Antibody mutations against a YjbR family protein

A tyrosine in a loop, set among proline, alanine and valine, was the most distinctive residue of this site on a YjbR family protein from Actinomycetota, possibly one domain of a longer chain. The binder was an antibody Fv, numbered sequentially along each chain. All structures and binding outcomes here were predicted, and none was measured.

Target sequence: METVRRFLRSGGTVAGVVTTDPVERLRALCLALPEAVEKPFGGHTSPSFRVGDKLFVMVSEDRTVMTCKGAPGVQQELVAAEPDRFFVPAYVGHKGWVGARLDVEQDWDELADLVTDSYRMTAPKRLVRLLDPPSV

Starting design: VH: QVQLQESGPGLVKPSETLSLTCTVSGGSMSGHLWSWIRQPPGKGLEWIGYISSKGNTDYNPSLRSRVTISVDTSKNQFSLKLSSVTAADTAVYYCARSNEDGGMLIFNFDIWGQGTMVTVSS VL: DIQMTQSPSSLSASVGDRVTITCQASQDIDDDLNWYQQKPGKAPKLLIYDADRLQTGVPSRFSGSGSGTDFTFTISSLQPEDIATYYCQQSDSFPTTFGLGTKVDIK

Co-folded model of the target and the binder:
Amino acid sequence: METVRRFLRSGGTVAGVVTTDPVERLRALCLALPEAVEKPFGGHTSPSFRVGDKLFVMVSEDRTVMTCKGAPGVQQELVAAEPDRFFVPAYVGHKGWVGARLDVEQDWDELADLVTDSYRMTAPKRLVRLLDPPSV
Amino acid sequence: QVQLQESGPGLVKPSETLSLTCTVSGGSMSGHLWSWIRQPPGKGLEWIGYISSKGNTDYNPSLRSRVTISVDTSKNQFSLKLSSVTAADTAVYYCARSNEDGGMLIFNFDIWGQGTMVTVSS
Amino acid sequence: DIQMTQSPSSLSASVGDRVTITCQASQDIDDDLNWYQQKPGKAPKLLIYDADRLQTGVPSRFSGSGSGTDFTFTISSLQPEDIATYYCQQSDSFPTTFGLGTKVDIK
Repeated sequence: METVRRFLRSGGTVAGVVTTDPVERLRALCLALPEAVEKPFGGHTSPSFRVGDKLFVMVSEDRTVMTCKGAPGVQQELVAAEPDRFFVPAYVGHKGWVGARLDVEQDWDELADLVTDSYRMTAPKRLVRLLDPPSV
Repeated sequence: QVQLQESGPGLVKPSETLSLTCTVSGGSMSGHLWSWIRQPPGKGLEWIGYISSKGNTDYNPSLRSRVTISVDTSKNQFSLKLSSVTAADTAVYYCARSNEDGGMLIFNFDIWGQGTMVTVSS
Repeated sequence: DIQMTQSPSSLSASVGDRVTITCQASQDIDDDLNWYQQKPGKAPKLLIYDADRLQTGVPSRFSGSGSGTDFTFTISSLQPEDIATYYCQQSDSFPTTFGLGTKVDIK
């Protein structure tokens, strides 16, 4: 799965999709993960991505930001280092979620890592193991 | 300080449309979600639906076929219409505020109106 | 829809007593559980959000705990002004739903 994450970071074709639209690029990254689905809350049209019916990535209604779970300390590190790209969400930030702007130039390797790590913190262990190569 | 005030007729005849307005004072409607919640006498609370300041809305599936929620940001108001009412729709109707966070809809109702009693009776 | 089961439906306690109310969700809702107080003739008031976080301006005798399906609301020392009905509410899944309430009275 490390090789798949590197491919998804490159900004080229992802699952046969060629795009420069940040939201479409993000959608391709999320939906490439095992059993990930796009499922909005109720009739809301903002892109939201779930595994096991639990949210791991959310896109704002105006499509200018995404929000995902952050590993311990990651939110604070990213916001301190890159405040023009990352922010603390107002209501879920206390849970360690981190916001990333989609309306500025982004490092898609870094965003792909964040998305994958959010997925790892959300998905059942059975699915997380599919991202790791077997040990010998 | 943000305040919400419900207004509208307290008595509605069966089969007619219940119509209420909530006026928001002391703050902007932007960045928040605006809900209607009802409580039949002596009973619990039922969420009816929400609207955003941009007009995005969704409704409790139990009521969806009869509910319309609208917003007029120029008046700082949002409204409820509930069609084809019966005695079961007799309740105190509240308007309430909740929040949005990066597209996440946050239904922690942190501000409520005082409520208005609506009785459905012939 | 997620059903929220509160226990007990009512209780009476003396001033100064510790009061505990439970709420059970019909499925895992993480920590997306809020608690409200409703005094007679008044609108509900948010006390606790996200299971254990105290809303601004709420006295510290109120607290919450739990995650998943089982949640607890506690008044550490009941006061006369705490006579009310208390509701839990899940905000994890559409539509958001409330418990049936717990009426708290003074003996």

Antibody residues are marked heavy or light, and unmarked residues belong to the target. Initially, heavy CDR3 lay against Tyr91, Met58, Trp97 and Phe41, while light-chain aspartates paired with Lys54 and Lys95. Each round was compared with the reference, the best design up to that point.

Round 1 changed heavy glycine 102, whose backbone hydrogen-bonded to that of Ser60, to leucine. Predicted affinity increased, making this the reference. The leucine gave up that bond but packed against Val65 and Phe87, probably covering nonpolar surface that glycine could not reach. Heavy CDR2 also gained hydrogen bonds to Gly42 and His44, while two contacts with Phe41 disappeared.

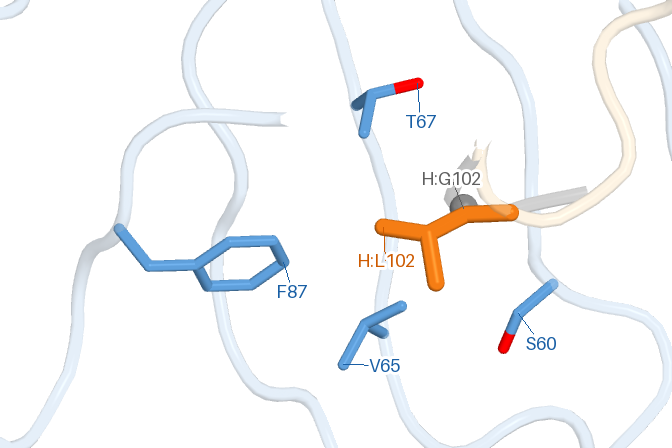
Heavy glycine 102 to leucine near Ser60, Val65 and Phe87, with the old residue gray, the new one orange and the target blue. Dashes in these pictures mark polar contacts in a single prediction; the text counts only contacts that most of the models share.

Round 2 combined heavy asparagine 56 to tyrosine, heavy asparagine 99 to histidine, heavy aspartate 101 to tyrosine and light aspartate 31 to glutamate. The old residues had contacted, respectively, Gly43 and His44, Tyr91, the stretch from Pro89 to Val92, and Lys95. The variant was predicted to bind more tightly, and all four mutations were kept. Heavy Tyr56 lay against His44 and hydrogen-bonded to Glu61, and heavy His99 preserved the bond to Tyr91. Heavy Tyr101 retained its packing but only one backbone bond, to Ala90, while light Glu31 touched Lys95 without a salt bridge. No single mutation could be credited.

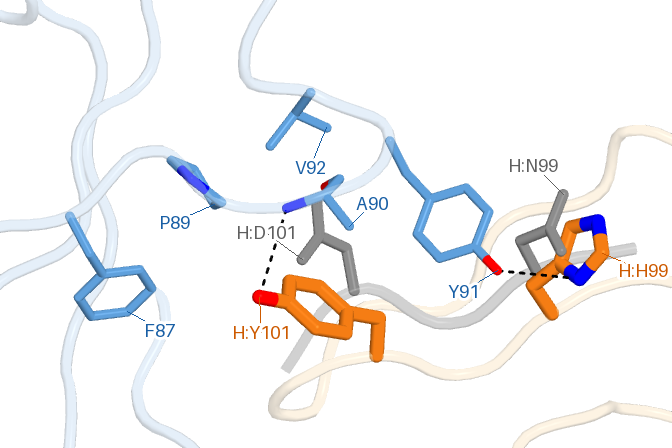
Heavy aspartate 101 to tyrosine and heavy asparagine 99 to histidine beside Pro89, Ala90 and Tyr91.

Round 3 took heavy tyrosine 101, which rested on Pro89, Ala90 and Tyr91, to asparagine. Predicted affinity was about the same, so the reference stood. Asparagine kept the Ala90 backbone bond and the Tyr91 contact, suggesting that the ring's extra coverage added little.

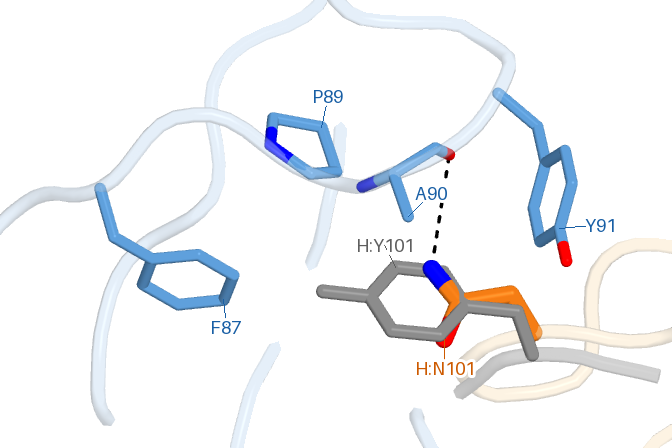
Heavy tyrosine 101 to asparagine beside Pro89, Ala90 and Tyr91.

Round 4 paired heavy aspartate 58 to glycine with light aspartate 32 to valine. The former had grazed Gly42, and the latter had formed a salt bridge with Lys95. The pair was predicted to diminish binding and was dropped. Heavy Gly58 made no lasting contact, and light Val32 only brushed Lys95. Losing the charge pair was the likelier cost, which a new backbone bond from heavy Thr57 to Gly43 apparently did not offset.

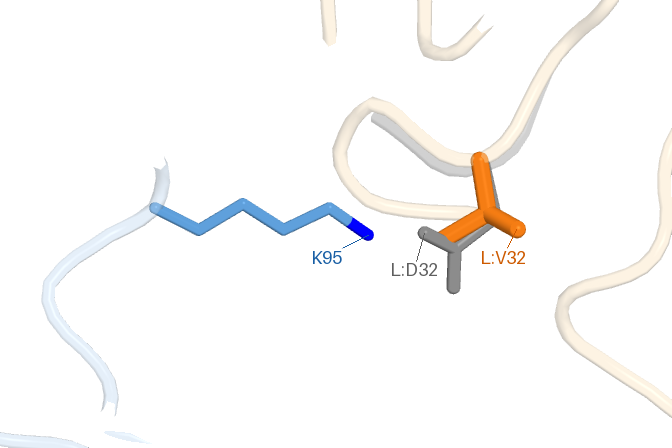
Light aspartate 32 to valine beside Lys95.

Round 5 changed heavy aspartate 58 to serine, leucine 102 to asparagine, glycine 103 to alanine and leucine 105 to aspartate. Heavy Leu102 had packed against Ser60, Val65 and Phe87, and heavy Leu105 against Phe41 and His44; the other two made only glancing contacts. The result was expected to be a far weaker binder and was discarded. No reliable binding arrangement emerged, so new contacts could not be read. Making two nonpolar contact residues polar was a plausible cause.

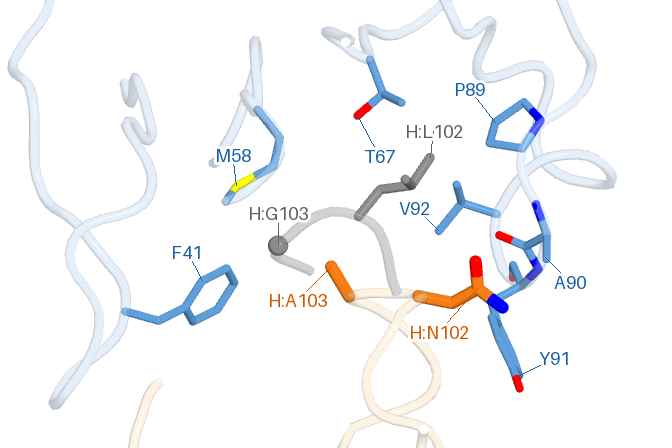
Heavy leucine 102 to asparagine and heavy glycine 103 to alanine, overlaid on the earlier pose near Phe41, Met58 and Tyr91.

Round 6 introduced heavy glutamate 100 to tyrosine and light glutamate 31 to aspartate. Heavy Glu100 had hydrogen-bonded to His44 while sitting near the like-charged Glu61, and light Glu31 had touched Lys95. Predicted affinity decreased, and neither mutation was kept. Heavy Tyr100 bonded to His44 and Ser46, and light Asp31 regained its salt bridge, so the direct contacts did not explain the decline. Heavy Tyr50 and Leu105 both lost their packing on His44, possibly displaced by the new ring.

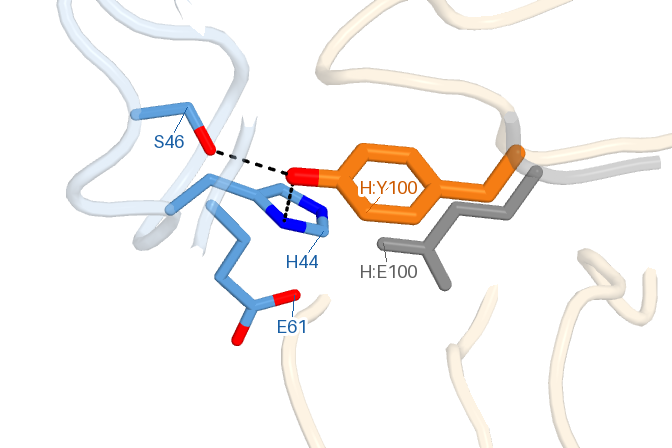
Heavy glutamate 100 to tyrosine among His44, Ser46 and Glu61.

Round 7 tried heavy tyrosine 56 to methionine with heavy glycine 103 to arginine. The tyrosine had contacted His44 and Glu61, while the glycine lay lightly against Phe41, Ser46 and Met58 through Glu61. This design was predicted to bind much more weakly and was set aside. Heavy Met56 lost the Glu61 hydrogen bond, although heavy Arg103 formed a salt bridge there and bonded to His44 and Ser46. Fitting arginine into such close quarters may have cost more than those bonds repaid.

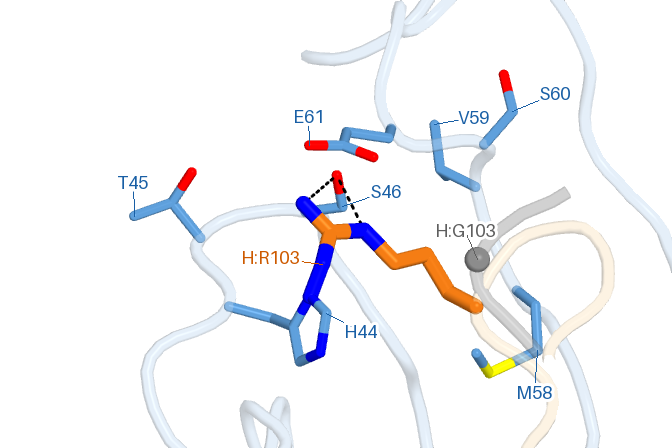
Heavy glycine 103 to arginine near His44, Ser46, Ser60 and Glu61.

Round 8 changed heavy asparagine 108, which had no stable target contact, to tyrosine, and light aspartate 30, salt-bridged to Lys54, to glutamate. Together they were predicted to boost binding, and both entered the reference. Light Glu30 still lay against Lys54 but now paired with Lys69, presumably through its longer reach. Heavy Tyr108 just grazed Tyr91, and light Asp50 lost its salt bridge to Lys95. Either mutation could have supplied the gain.

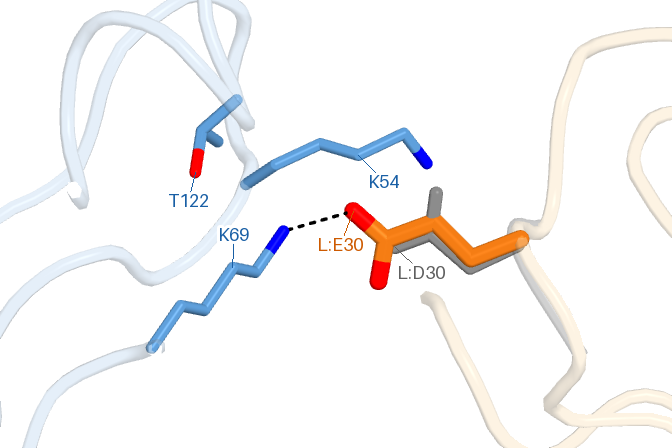
Light aspartate 30 to glutamate near Lys54 and Lys69.

In round 9, light arginine 53, which leaned on His94, went to methionine. Predicted binding was essentially unchanged, and arginine stayed. Methionine made the same contact, so the positive charge seemed dispensable.

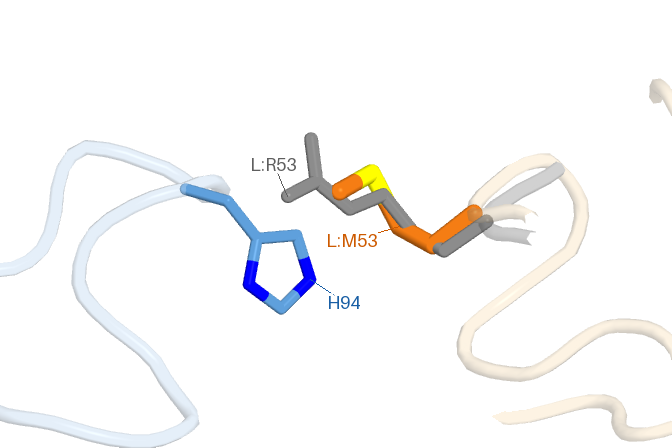
Light arginine 53 to methionine beside His94.

Round 10 combined heavy tyrosine 50 to tryptophan, heavy leucine 105 to glycine, heavy isoleucine 106 to tyrosine and light aspartate 92 to serine. In order, the originals had bonded to Gly42 and His44, covered Phe41 and His44, packed against Tyr91, and paired with Lys54. Predicted affinity decreased sharply, leaving the reference in place. Heavy Tyr106 reached Tyr91 and Val92, but the other three positions lost their bonds or close packing. Heavy Leu102 also left Val65 and Phe87, so the damage was probably shared.

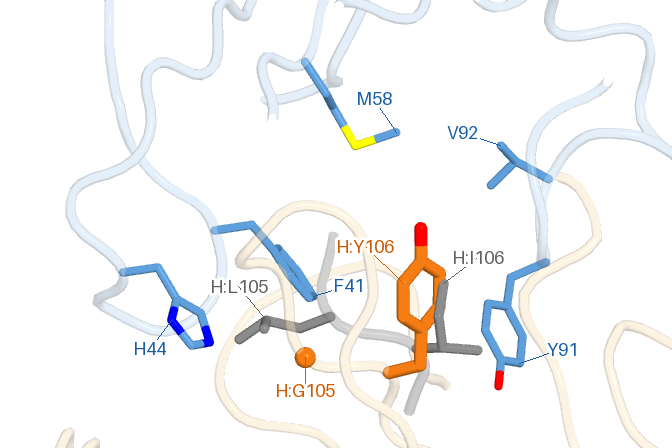
Heavy isoleucine 106 to tyrosine and heavy leucine 105 to glycine near Phe41, His44, Tyr91 and Val92.

Round 11 made the mutations heavy tyrosine 56 to leucine, heavy leucine 102 to asparagine, heavy tyrosine 108 to histidine and light isoleucine 29 to phenylalanine. The first position had packed against Gly43 and His44 and the second against Ser60, Val65 and Phe87, while the others skimmed Tyr91 and Lys54. The variant was expected to be a weaker binder and was not kept. Heavy Leu56 and light Phe29 preserved their contacts, but heavy His108 lost Tyr91 and heavy Asn102 lost Phe87. That last loss fitted a preference for nonpolar packing at heavy 102, without isolating it.

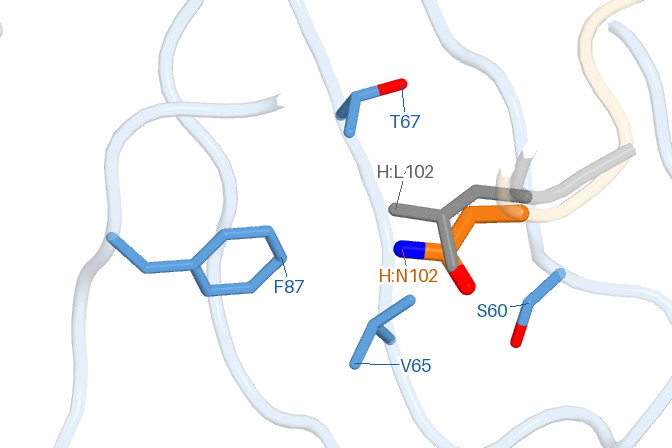
Heavy leucine 102 to asparagine near Ser60, Val65 and Phe87.

Round 12 changed only heavy isoleucine 106, which packed against Tyr91, to glycine. This was predicted to diminish binding greatly, and isoleucine was retained. The complex could no longer be modelled with confidence. Glycine probably both removed support for Tyr91 and loosened heavy CDR3.

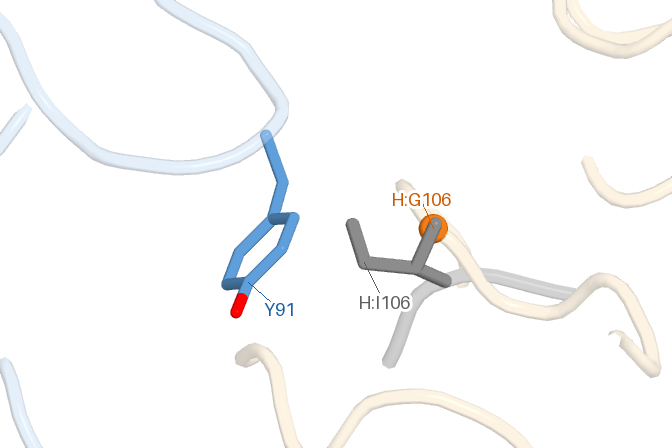
Heavy isoleucine 106 to glycine beside Tyr91.

Round 13 returned heavy histidine 99, which touched and hydrogen-bonded to Tyr91, to asparagine. Predicted affinity held roughly level, and the reference stayed. Asparagine kept the packing without the bond, which therefore appeared to matter little.

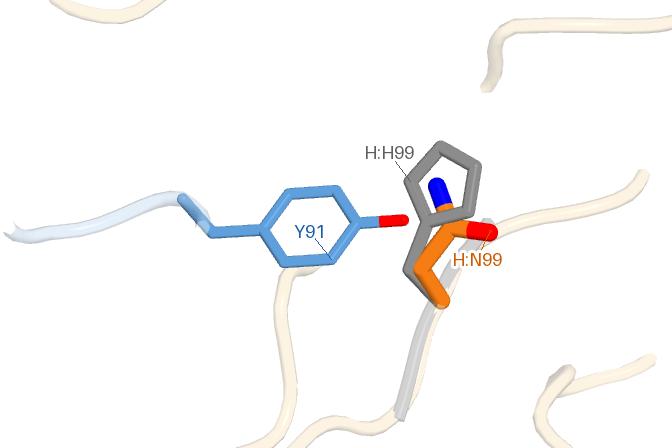
Heavy histidine 99 to asparagine beside Tyr91.

Round 14 changed heavy methionine 104, nestled among Met58, Thr67, Val92 and Trp97, to histidine. The design was predicted to bind more tightly and became the reference. Histidine kept the packing on Met58, Val92 and Trp97 and added a hydrogen bond to Thr67. Its compact ring likely suited a mostly nonpolar pocket containing one hydroxyl.

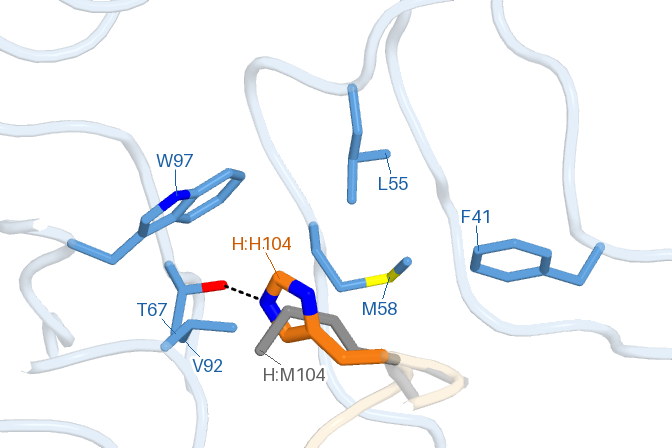
Heavy methionine 104 to histidine among Met58, Thr67, Val92 and Trp97.

Round 15 paired heavy glycine 103 to phenylalanine with light aspartate 32 to tryptophan. The glycine had lain lightly against Phe41, Ser46 and Met58 through Ser60, and the aspartate had paired with Lys95. Predicted affinity decreased steeply, and both mutations were dropped. The rings packed against Phe41 and Lys95, respectively, but the antibody shifted, breaking heavy CDR2's hydrogen bonds to His44 and Glu61. Crowding and the lost salt bridge may both have contributed.

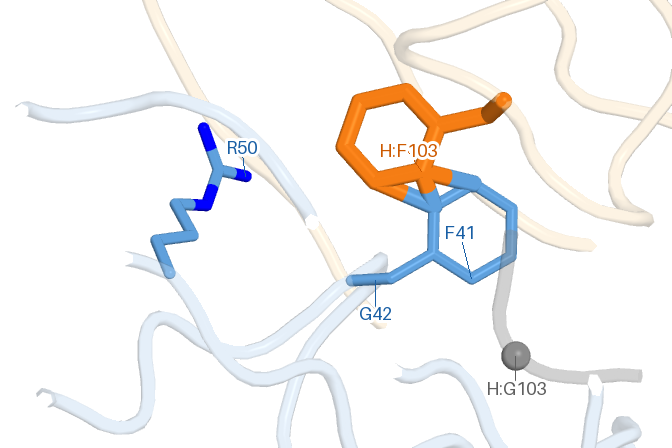
Heavy glycine 103 to phenylalanine near Phe41, Gly42 and Arg50, with the old binder overlaid on the new pose.

Round 16 combined heavy tyrosine 56 to serine, heavy threonine 57 to serine, heavy histidine 104 to arginine and light aspartate 92 to tyrosine. The originals had, respectively, engaged Gly43, His44 and Glu61, grazed Gly42, filled the Thr67 pocket, and paired with Lys54. The variant was expected to be a much weaker binder and was rejected. Both serines made only faint contacts. Heavy Arg104 packed in the pocket without bonding to Thr67, and light Tyr92 traded its salt bridge for packing and a bond to the Asp53 backbone. A charge in nonpolar surroundings, along with the lost bonds, plausibly explained the fall.

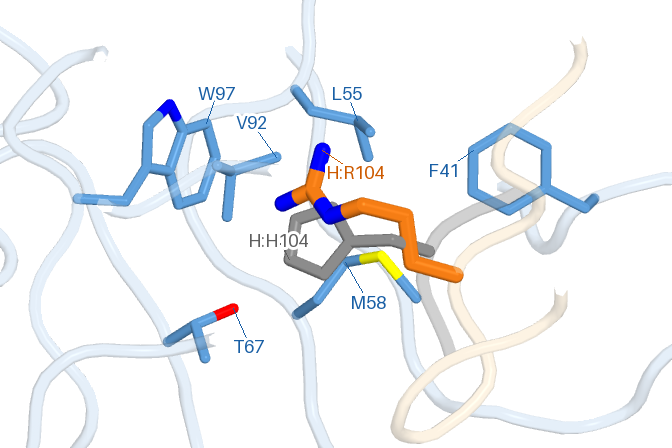
Heavy histidine 104 to arginine among Phe41, Met58, Thr67, Val92 and Trp97.

The best design came from round 14 and was predicted to bind far more tightly than the start, with a confidently modelled interface. It carried heavy Tyr56, His99, Tyr101, Leu102, His104 and Tyr108, plus light Glu30 and Glu31.

Final design: VH: QVQLQESGPGLVKPSETLSLTCTVSGGSMSGHLWSWIRQPPGKGLEWIGYISSKGYTDYNPSLRSRVTISVDTSKNQFSLKLSSVTAADTAVYYCARSHEYLGHLIFYFDIWGQGTMVTVSS VL: DIQMTQSPSSLSASVGDRVTITCQASQDIEEDLNWYQQKPGKAPKLLIYDADRLQTGVPSRFSGSGSGTDFTFTISSLQPEDIATYYCQQSDSFPTTFGLGTKVDIK

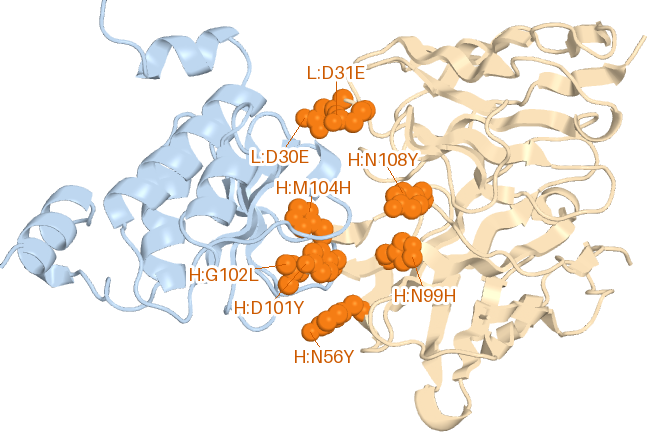
The final complex, with the target pale blue, the binder pale orange and side chains that differ from the start as orange spheres.

The predictions favored an interface carried by heavy CDR3, with leucine at 102 against Val65 and Phe87, histidine at 104 bonding to Thr67, and isoleucine at 106 against Tyr91. Each was supported by a single mutation. Combined mutations suggested, less firmly, keeping heavy Gly103 small, heavy Leu105 nonpolar against Phe41, and heavy Tyr50 and Tyr56 for His44 and Glu61. They also favored acids at light 30, 32 and 92, facing Lys69, Lys95 and Lys54. Heavy 99, heavy 101 and light 53 tolerated the substitutes tried. The changes to avoid were glycine at heavy 106 and, more tentatively, bulk at heavy 103, polar replacements for the contact leucines and removal of the light chain's lysine partners.